Researcher: The target is the bacterial HTH-type transcriptional regulator CmtR: MANQSIPLDRIFQALSDPTRRAVVERLTLGPASVSELARPFSMALPSFSQHLSVLEESGLVVSRKTGRVRTYALETETLAGAQDWLQLQRDKWTRRLDQLDNYLWQMKET

The starting nanobody, numbered sequentially along its chain, is: EVQLVESGGGVVQPGGSLRLSCVASRISDDLDAMAWYRQTPGNQRDWLATILSGGNTLYADSVKGRFTVSRDNAKNTVYLQMNSLRPEDTALYYCRDKFDGYWGQGTLVTVSS

Here is the predicted structure of the unmutated complex.
Amino acid sequence: MANQSIPLDRIFQALSDPTRRAVVERLTLGPASVSELARPFSMALPSFSQHLSVLEESGLVVSRKTGRVRTYALETETLAGAQDWLQLQRDKWTRRLDQLDNYLWQMKET
Amino acid sequence: EVQLVESGGGVVQPGGSLRLSCVASRISDDLDAMAWYRQTPGNQRDWLATILSGGNTLYADSVKGRFTVSRDNAKNTVYLQMNSLRPEDTALYYCRDKFDGYWGQGTLVTVSS
Repeated sequence: MANQSIPLDRIFQALSDPTRRAVVERLTLGPASVSELARPFSMALPSFSQHLSVLEESGLVVSRKTGRVRTYALETETLAGAQDWLQLQRDKWTRRLDQLDNYLWQMKET
Repeated sequence: EVQLVESGGGVVQPGGSLRLSCVASRISDDLDAMAWYRQTPGNQRDWLATILSGGNTLYADSVKGRFTVSRDNAKNTVYLQMNSLRPEDTALYYCRDKFDGYWGQGTLVTVSS
């Protein structure tokens, strides 16, 4: 049975929420604690922590607990997989537009 | 910084099996998300499988169904069970801590008749 190397459904579902996208954006700048990540949001910490759980279960973020502090970091290969899929779709579309441009340019050469 | 030691590599015939181990130094309360990669000469390291800290697993299409990643938190060890091995699986196999990106030294797997 053929399987996707990146579980795109989980990734896109995790990224469908604005809070989770903002967390991912913050983590592109480096690791952060739960409290640091929660600071821009006005939700209760248990609710925010549920967002982090969704991100971690999707593979988009990873965490490490040291003492009382849990630090999150972006998992870049999972994110790159979704980026690669999106880029592939754009490249297919660009090739079709380039073919149309070449056709129209050839018509102008008459 | 996490320290990683891979072991269990060796020479096997096509169709054979091996189990690789990766022992991690304890630097946190639980094991980080850990991944297995492999590398052939002249190529970049290819991702094979990840086990997340919560236990969920992800696999590259090239090894899904043949390789299984697992962990034993009490031993700070991650395993890669490799079944139905093929000559193209010959490579140096690495584990990697996915939180801080450190690599182990690698263990060599050779699949040949």

All structures and binding effects here are computed estimates, and none has been tested experimentally.

What does Phe99→Ile do in the first round?

Modeller: It is expected to hurt badly. Phe99, in the binder's CDR3, lies against the target's strand residues Val62, Ser63, Arg64, Thr71 and Ala73. With isoleucine, no reliable binding arrangement emerges, which suggests that a smaller, branched side chain cannot cover this surface as a flat ring does.

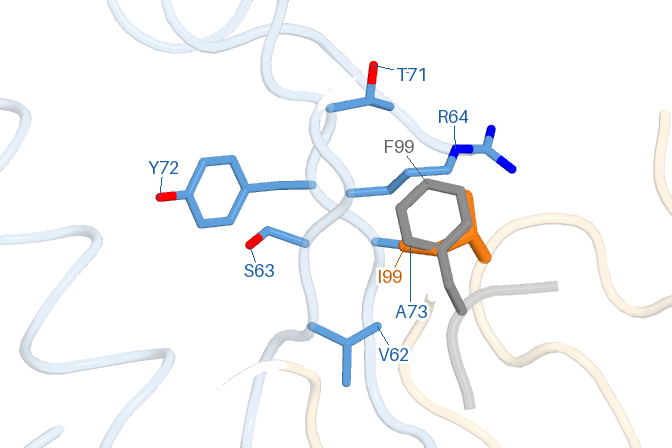
Phe99→Ile, with the old side chain gray, the new one orange, and target residues including Val62, Arg64 and Tyr72 blue. The close-ups each come from a single predicted structure, whose polar contacts are dashed; the description keeps to bonds found in a majority of the models.

Researcher: What about Asp32→Tyr in CDR1 together with Leu58→Met in CDR2?

Modeller: The pair is expected to hurt. Tyr32 rests against the target's Arg64 but gives up aspartate's salt bridge to it, and the binder's Asp97 loses its bridge to the same arginine. Met58 also lacks leucine's contact with target Pro7. Lost charge pairing is a plausible cause, though the two mutations cannot be separated.

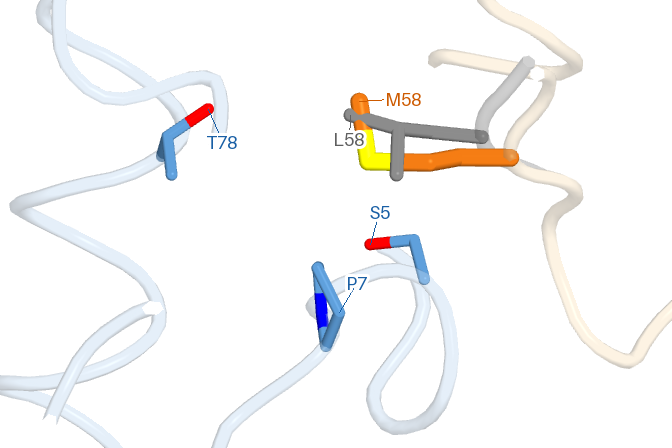
Leu58→Met, shown with target Ser5, Pro7 and Thr78.

Researcher: And Asp100→Gly in CDR3?

Modeller: That is expected to hurt a great deal. Asp100 forms another salt bridge with target Arg64, which glycine only grazes. New contacts from the binder's Ser28 and Asp32 do not compensate. The cost could come from the missing charge, from glycine loosening the loop, or both.

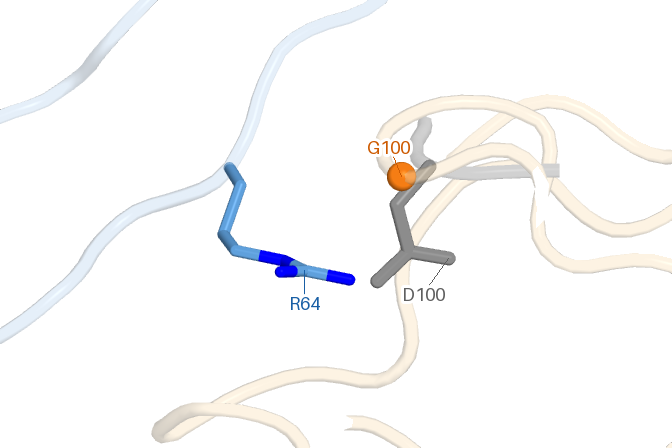
Asp100→Gly beside target Arg64.

Researcher: How do Leu52→Ile and Leu58→Ala, both in CDR2, fare?

Modeller: They are expected to make little difference. Leu52 only brushes the target's Glu56, Glu57 and Gly59, whereas Ile52 settles against Glu57. Ala58 loses the contact with target Pro7. These effects may cancel, or both may be small. The starting design remains the running best.

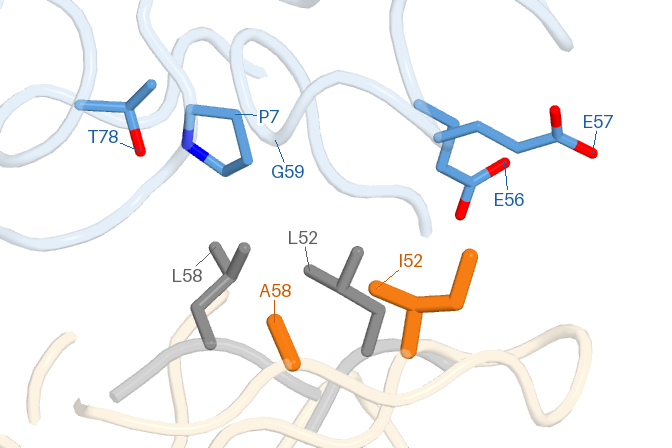
Leu52→Ile and Leu58→Ala with target Pro7, Glu56, Glu57 and Gly59.

Researcher: What happens with Asp29→Tyr in CDR1?

Modeller: It is expected to hurt. The backbone hydrogen bond between Asp29 and target Lys65 gives way to a glancing contact, and the binder's neighbouring Asp30 loses its salt bridge with target Arg70. The bulky ring may shift the loop, so a side chain can matter even where the backbone makes the contact.

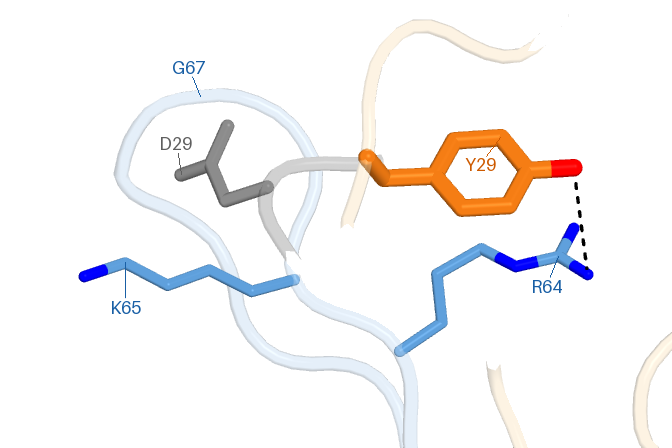
Asp29→Tyr with target Arg64, Lys65 and Gly67.

Researcher: What does Gly54→Arg do in CDR2?

Modeller: This mutation is expected to help, and it enters the running best. Glycine has no stable contact, while arginine forms a salt bridge with target Glu56, hydrogen bonds to target Tyr72 and lies against target Arg70. These gains apparently outweigh bringing two positive charges close together.

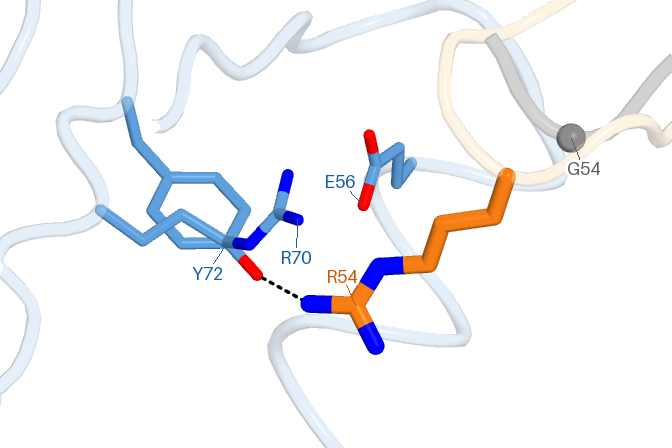
Gly54→Arg with target Glu56, Arg70 and Tyr72.

Researcher: And Arg54→Trp at that same position?

Modeller: Tryptophan is expected to hurt severely. Arginine engages the target's Glu56, Arg70 and Tyr72, but this variant cannot be placed on the target with confidence. A rigid, neutral ring is probably a poor substitute for a flexible chain with a charged, hydrogen-bonding tip.

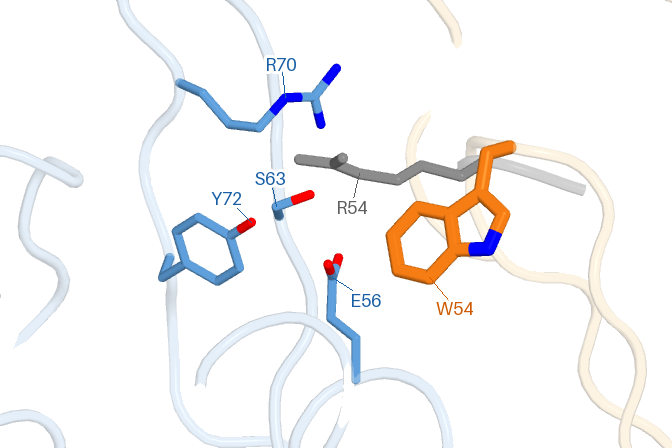
Arg54→Trp with target Glu56, Ser63, Arg70 and Tyr72.

Researcher: The next round combines Asp30→Gly in CDR1 with Lys98→His in CDR3. What follows?

Modeller: Together they are expected to hurt greatly. Asp30 pairs with target Arg70, and Lys98 with target Glu75 and Glu77. With both replaced, the modelled complex is too uncertain to read. Losing salt bridges at two sites could explain that, but this round cannot divide the blame.

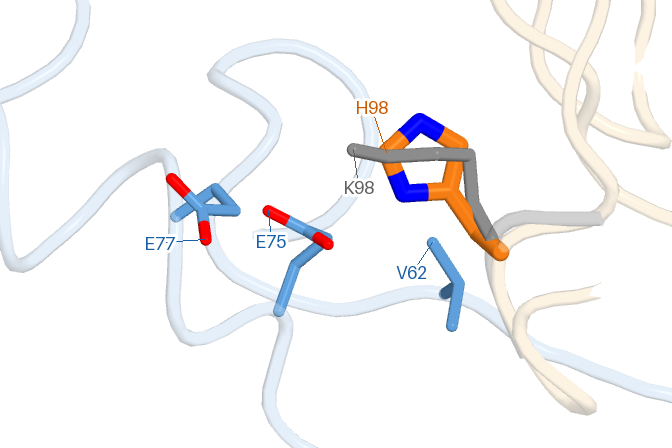
Lys98→His with target Val62, Glu75 and Glu77.

Researcher: What about Lys98→His alone?

Modeller: Even alone, it is expected to hurt greatly. Histidine still touches target Glu75 but, being shorter and mostly neutral, bridges to neither Glu75 nor Glu77. The binder's Arg96 picks up a bridge to Glu75, while its Tyr37 and Asp29 lose hydrogen bonds. This mutation is enough for a large predicted loss, leaving the effect of Asp30→Gly unknown.

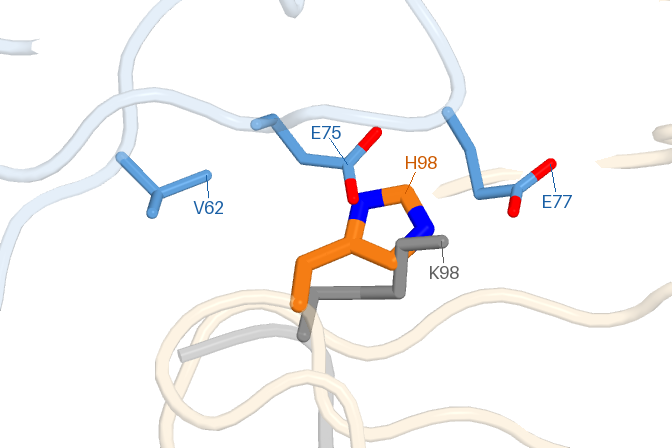
Lys98→His as a single mutation, with target Val62, Glu75 and Glu77.

Researcher: How about Leu52→Met with Phe99→Trp?

Modeller: The pair is expected to help, and both join Arg54 in the running best. Trp99 keeps phenylalanine's contacts and adds target Pro31 and Tyr72. Met52 rests against target Glu56, which leucine only skims. The binder's Ser53 switches its hydrogen bond from target Glu56 to Arg70, and its Asp30 loses the bridge to that arginine. Fuller surface coverage probably explains the gain, though neither mutation can be credited alone.

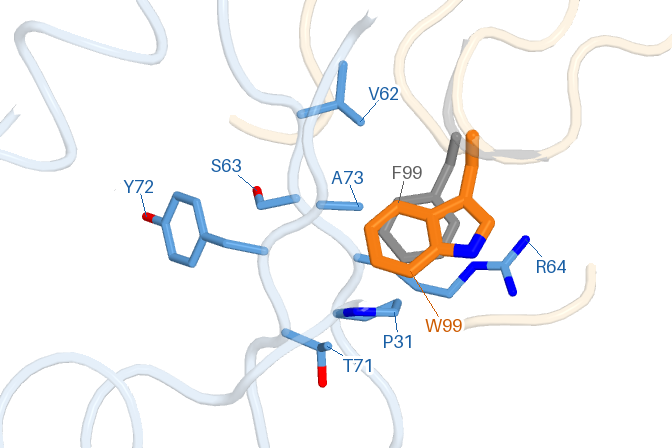
Phe99→Trp with target residues including Pro31, Val62, Arg64 and Tyr72.

Researcher: What does Asp30→Glu do?

Modeller: It is expected to help, so the running best now carries Glu30. At this stage Asp30 hardly reaches target Arg70, and glutamate restores the salt bridge, presumably because it holds the same charge one carbon farther out. The binder's Ser53 also gains a hydrogen bond to target Ser63.

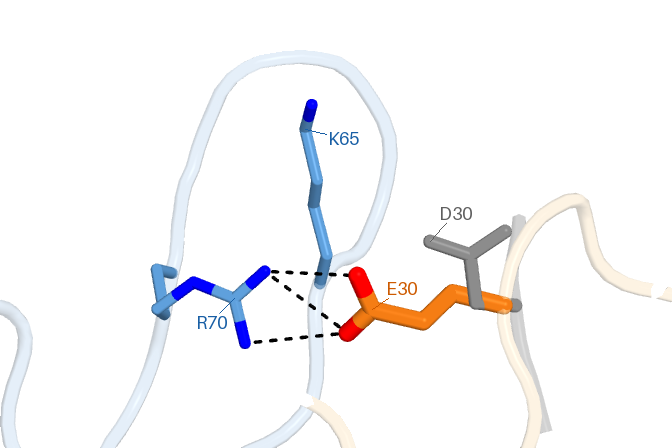
Asp30→Glu with target Lys65 and Arg70.

Researcher: And Asp100→Ser?

Modeller: Predicted binding is about unchanged, and Asp100 stays. Serine gives up the bridge to target Arg64, while the binder's Ser53 gains a hydrogen bond to target Glu56 and its Trp99 loses touch with target Pro31. The charge therefore looks dispensable here. Glycine's earlier cost may reflect loop flexibility, or a starting design that depended more on this bridge.

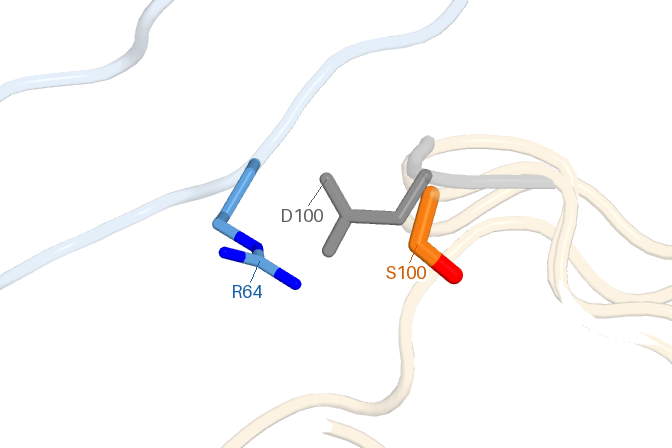
Asp100→Ser beside target Arg64.

Researcher: What comes of Glu30→Asp together with Asn56→Arg in CDR2?

Modeller: This combination is expected to hurt. Arg56 keeps asparagine's contact with target Glu57 and adds a salt bridge, but Asp30 loses the bridge to target Arg70. The binder's Met52 and Arg54 also lose some packing. Undoing the helpful glutamate probably contributes, and the effect of Arg56 alone is unresolved.

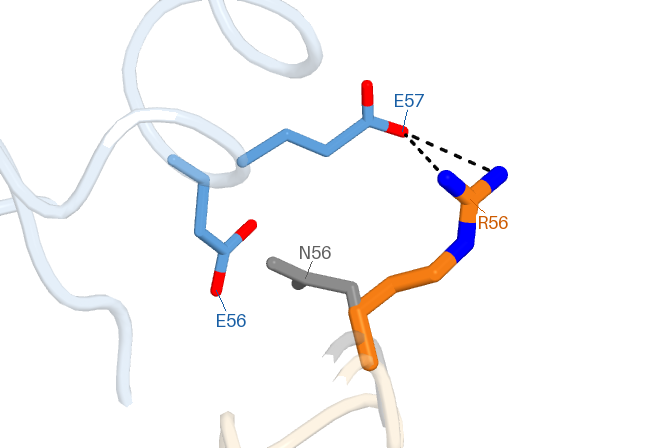
Asn56→Arg with target Glu56 and Glu57.

Researcher: How does Arg26→Leu in CDR1 do alongside Leu58→Val?

Modeller: They are expected to hurt. Arg26 lies against target Arg64 despite their like charges, and leucine removes that contact along with any repulsion. Val58 keeps the contact that Leu58 now makes with target Arg10, but the binder's Met52 and Arg54 lose packing on target Gly59 and Glu56, respectively. Either mutation could be responsible.

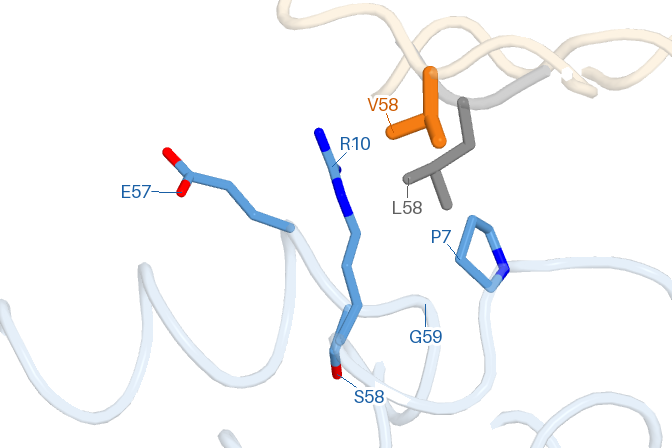
Leu58→Val with target residues including Pro7, Arg10 and Glu57.

Researcher: What about Arg54→Tyr with Arg96→Thr in CDR3?

Modeller: These are expected to hurt substantially. Tyr54 still touches target Glu56 but lacks arginine's contact with target Arg70 and its hydrogen bond to target Tyr72. Arg96 bridges to target Glu77 in the running best, whereas threonine finds no lasting partner. Both sites lose polar interactions, and both may contribute.

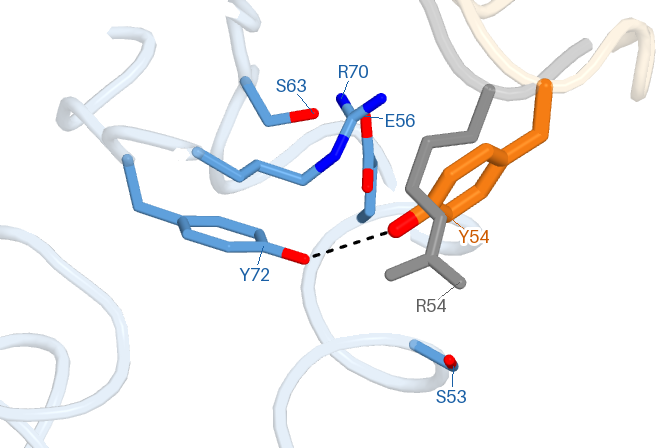
Arg54→Tyr with the target's Ser53, Glu56, Ser63, Arg70 and Tyr72.

Researcher: And the CDR2 neighbours Met52→Tyr and Ser53→Gln?

Modeller: They are expected to hurt badly. Tyr52 keeps the contact with target Gly59 but trades Glu56 for Val62. Gln53 retains the hydrogen bond to the backbone of target Ser63, while losing serine's bonds to that residue's side chain and to target Arg70. The binder's Arg54 loses packing too. Two larger residues may crowd this loop, and new CDR1 contacts do not make up for the losses.

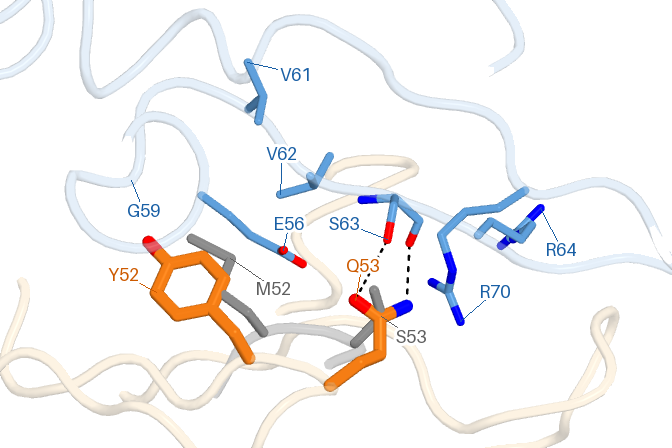
Met52→Tyr and Ser53→Gln with target residues including Glu56, Val62, Ser63 and Arg70.

Researcher: What does Lys98→Phe do?

Modeller: Phenylalanine is expected to hurt severely. It cannot form lysine's salt bridges with target Glu75 and Glu77, and no dependable binding arrangement is predicted. Taken with histidine, this suggests that the acidic pair needs a positive charge on a long side chain.

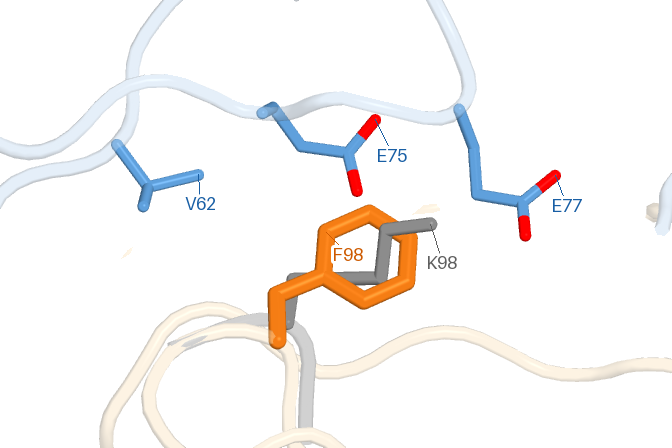
Lys98→Phe with target Val62, Glu75 and Glu77.

Researcher: How about Ala33→Leu in CDR1 with Leu58→Phe?

Modeller: The pair is expected to hurt greatly. Ala33 sits against target Val62 and Leu58 against target Arg10, and enlarging both leaves the binder's placement uncertain. Crowding is plausible, but there are no trustworthy new contacts to show which site is at fault.

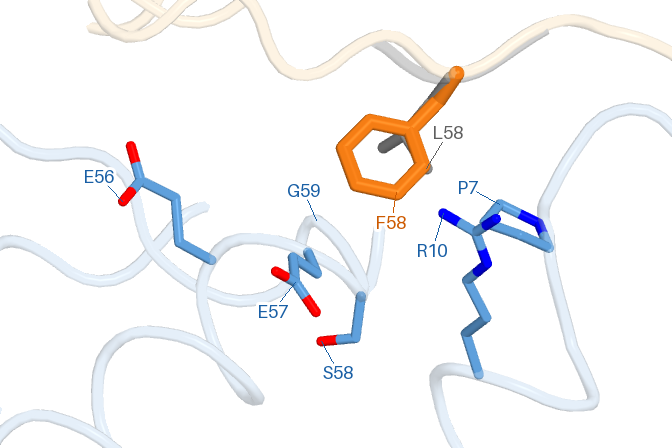
Leu58→Phe, overlaid on the earlier design's pose, with target residues including Pro7, Arg10 and Glu57.

Researcher: Which design is best overall?

Modeller: It carries Asp30→Glu, Leu52→Met, Gly54→Arg and Phe99→Trp. It is predicted to bind far better than the start, with a confidently modelled interface. Its sequence is: EVQLVESGGGVVQPGGSLRLSCVASRISDELDAMAWYRQTPGNQRDWLATIMSRGNTLYADSVKGRFTVSRDNAKNTVYLQMNSLRPEDTALYYCRDKWDGYWGQGTLVTVSS

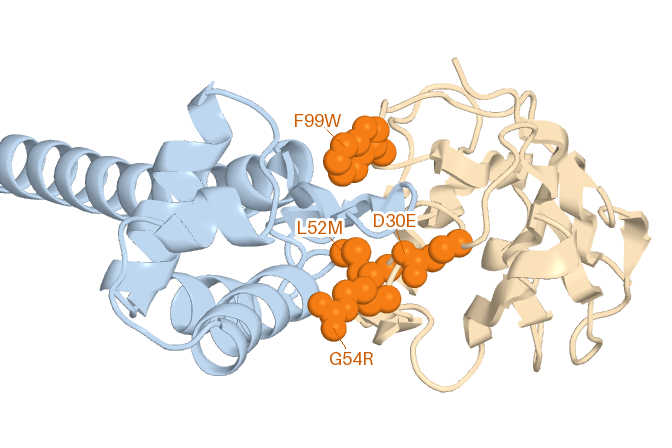
The whole final complex, with the target pale blue, the binder pale orange and the side chains that differ from the start as orange spheres.

Researcher: What does this target want from a binder?

Modeller: The predictions favor a broad aromatic ring at binder position 99, covering the target's strands around Val62 to Arg64 and Thr71 to Ala73. Tryptophan there, together with Met52, does best.

Around it, they favor matched charges with enough reach. The binder's Lys98 pairs with target Glu75 and Glu77, its Arg96 with Glu77, its Glu30 with target Arg70, and its Asp32 with target Arg64. Binder Asp100 also pairs with Arg64, though serine is tolerated in the improved design. In CDR2, they favor a small hydrogen-bonding Ser53 beside Arg54, which in the final model lies against target Glu56 and Arg70 and bonds to target Tyr72, without its initial salt bridge.

They argue against isoleucine at binder position 99, glycine at 100, tyrosine at 29, and aromatic replacements for Lys98 or Arg54. Added bulk at 32, 33, 52, 53 and 58 also warrants caution, although that evidence comes only from paired mutations.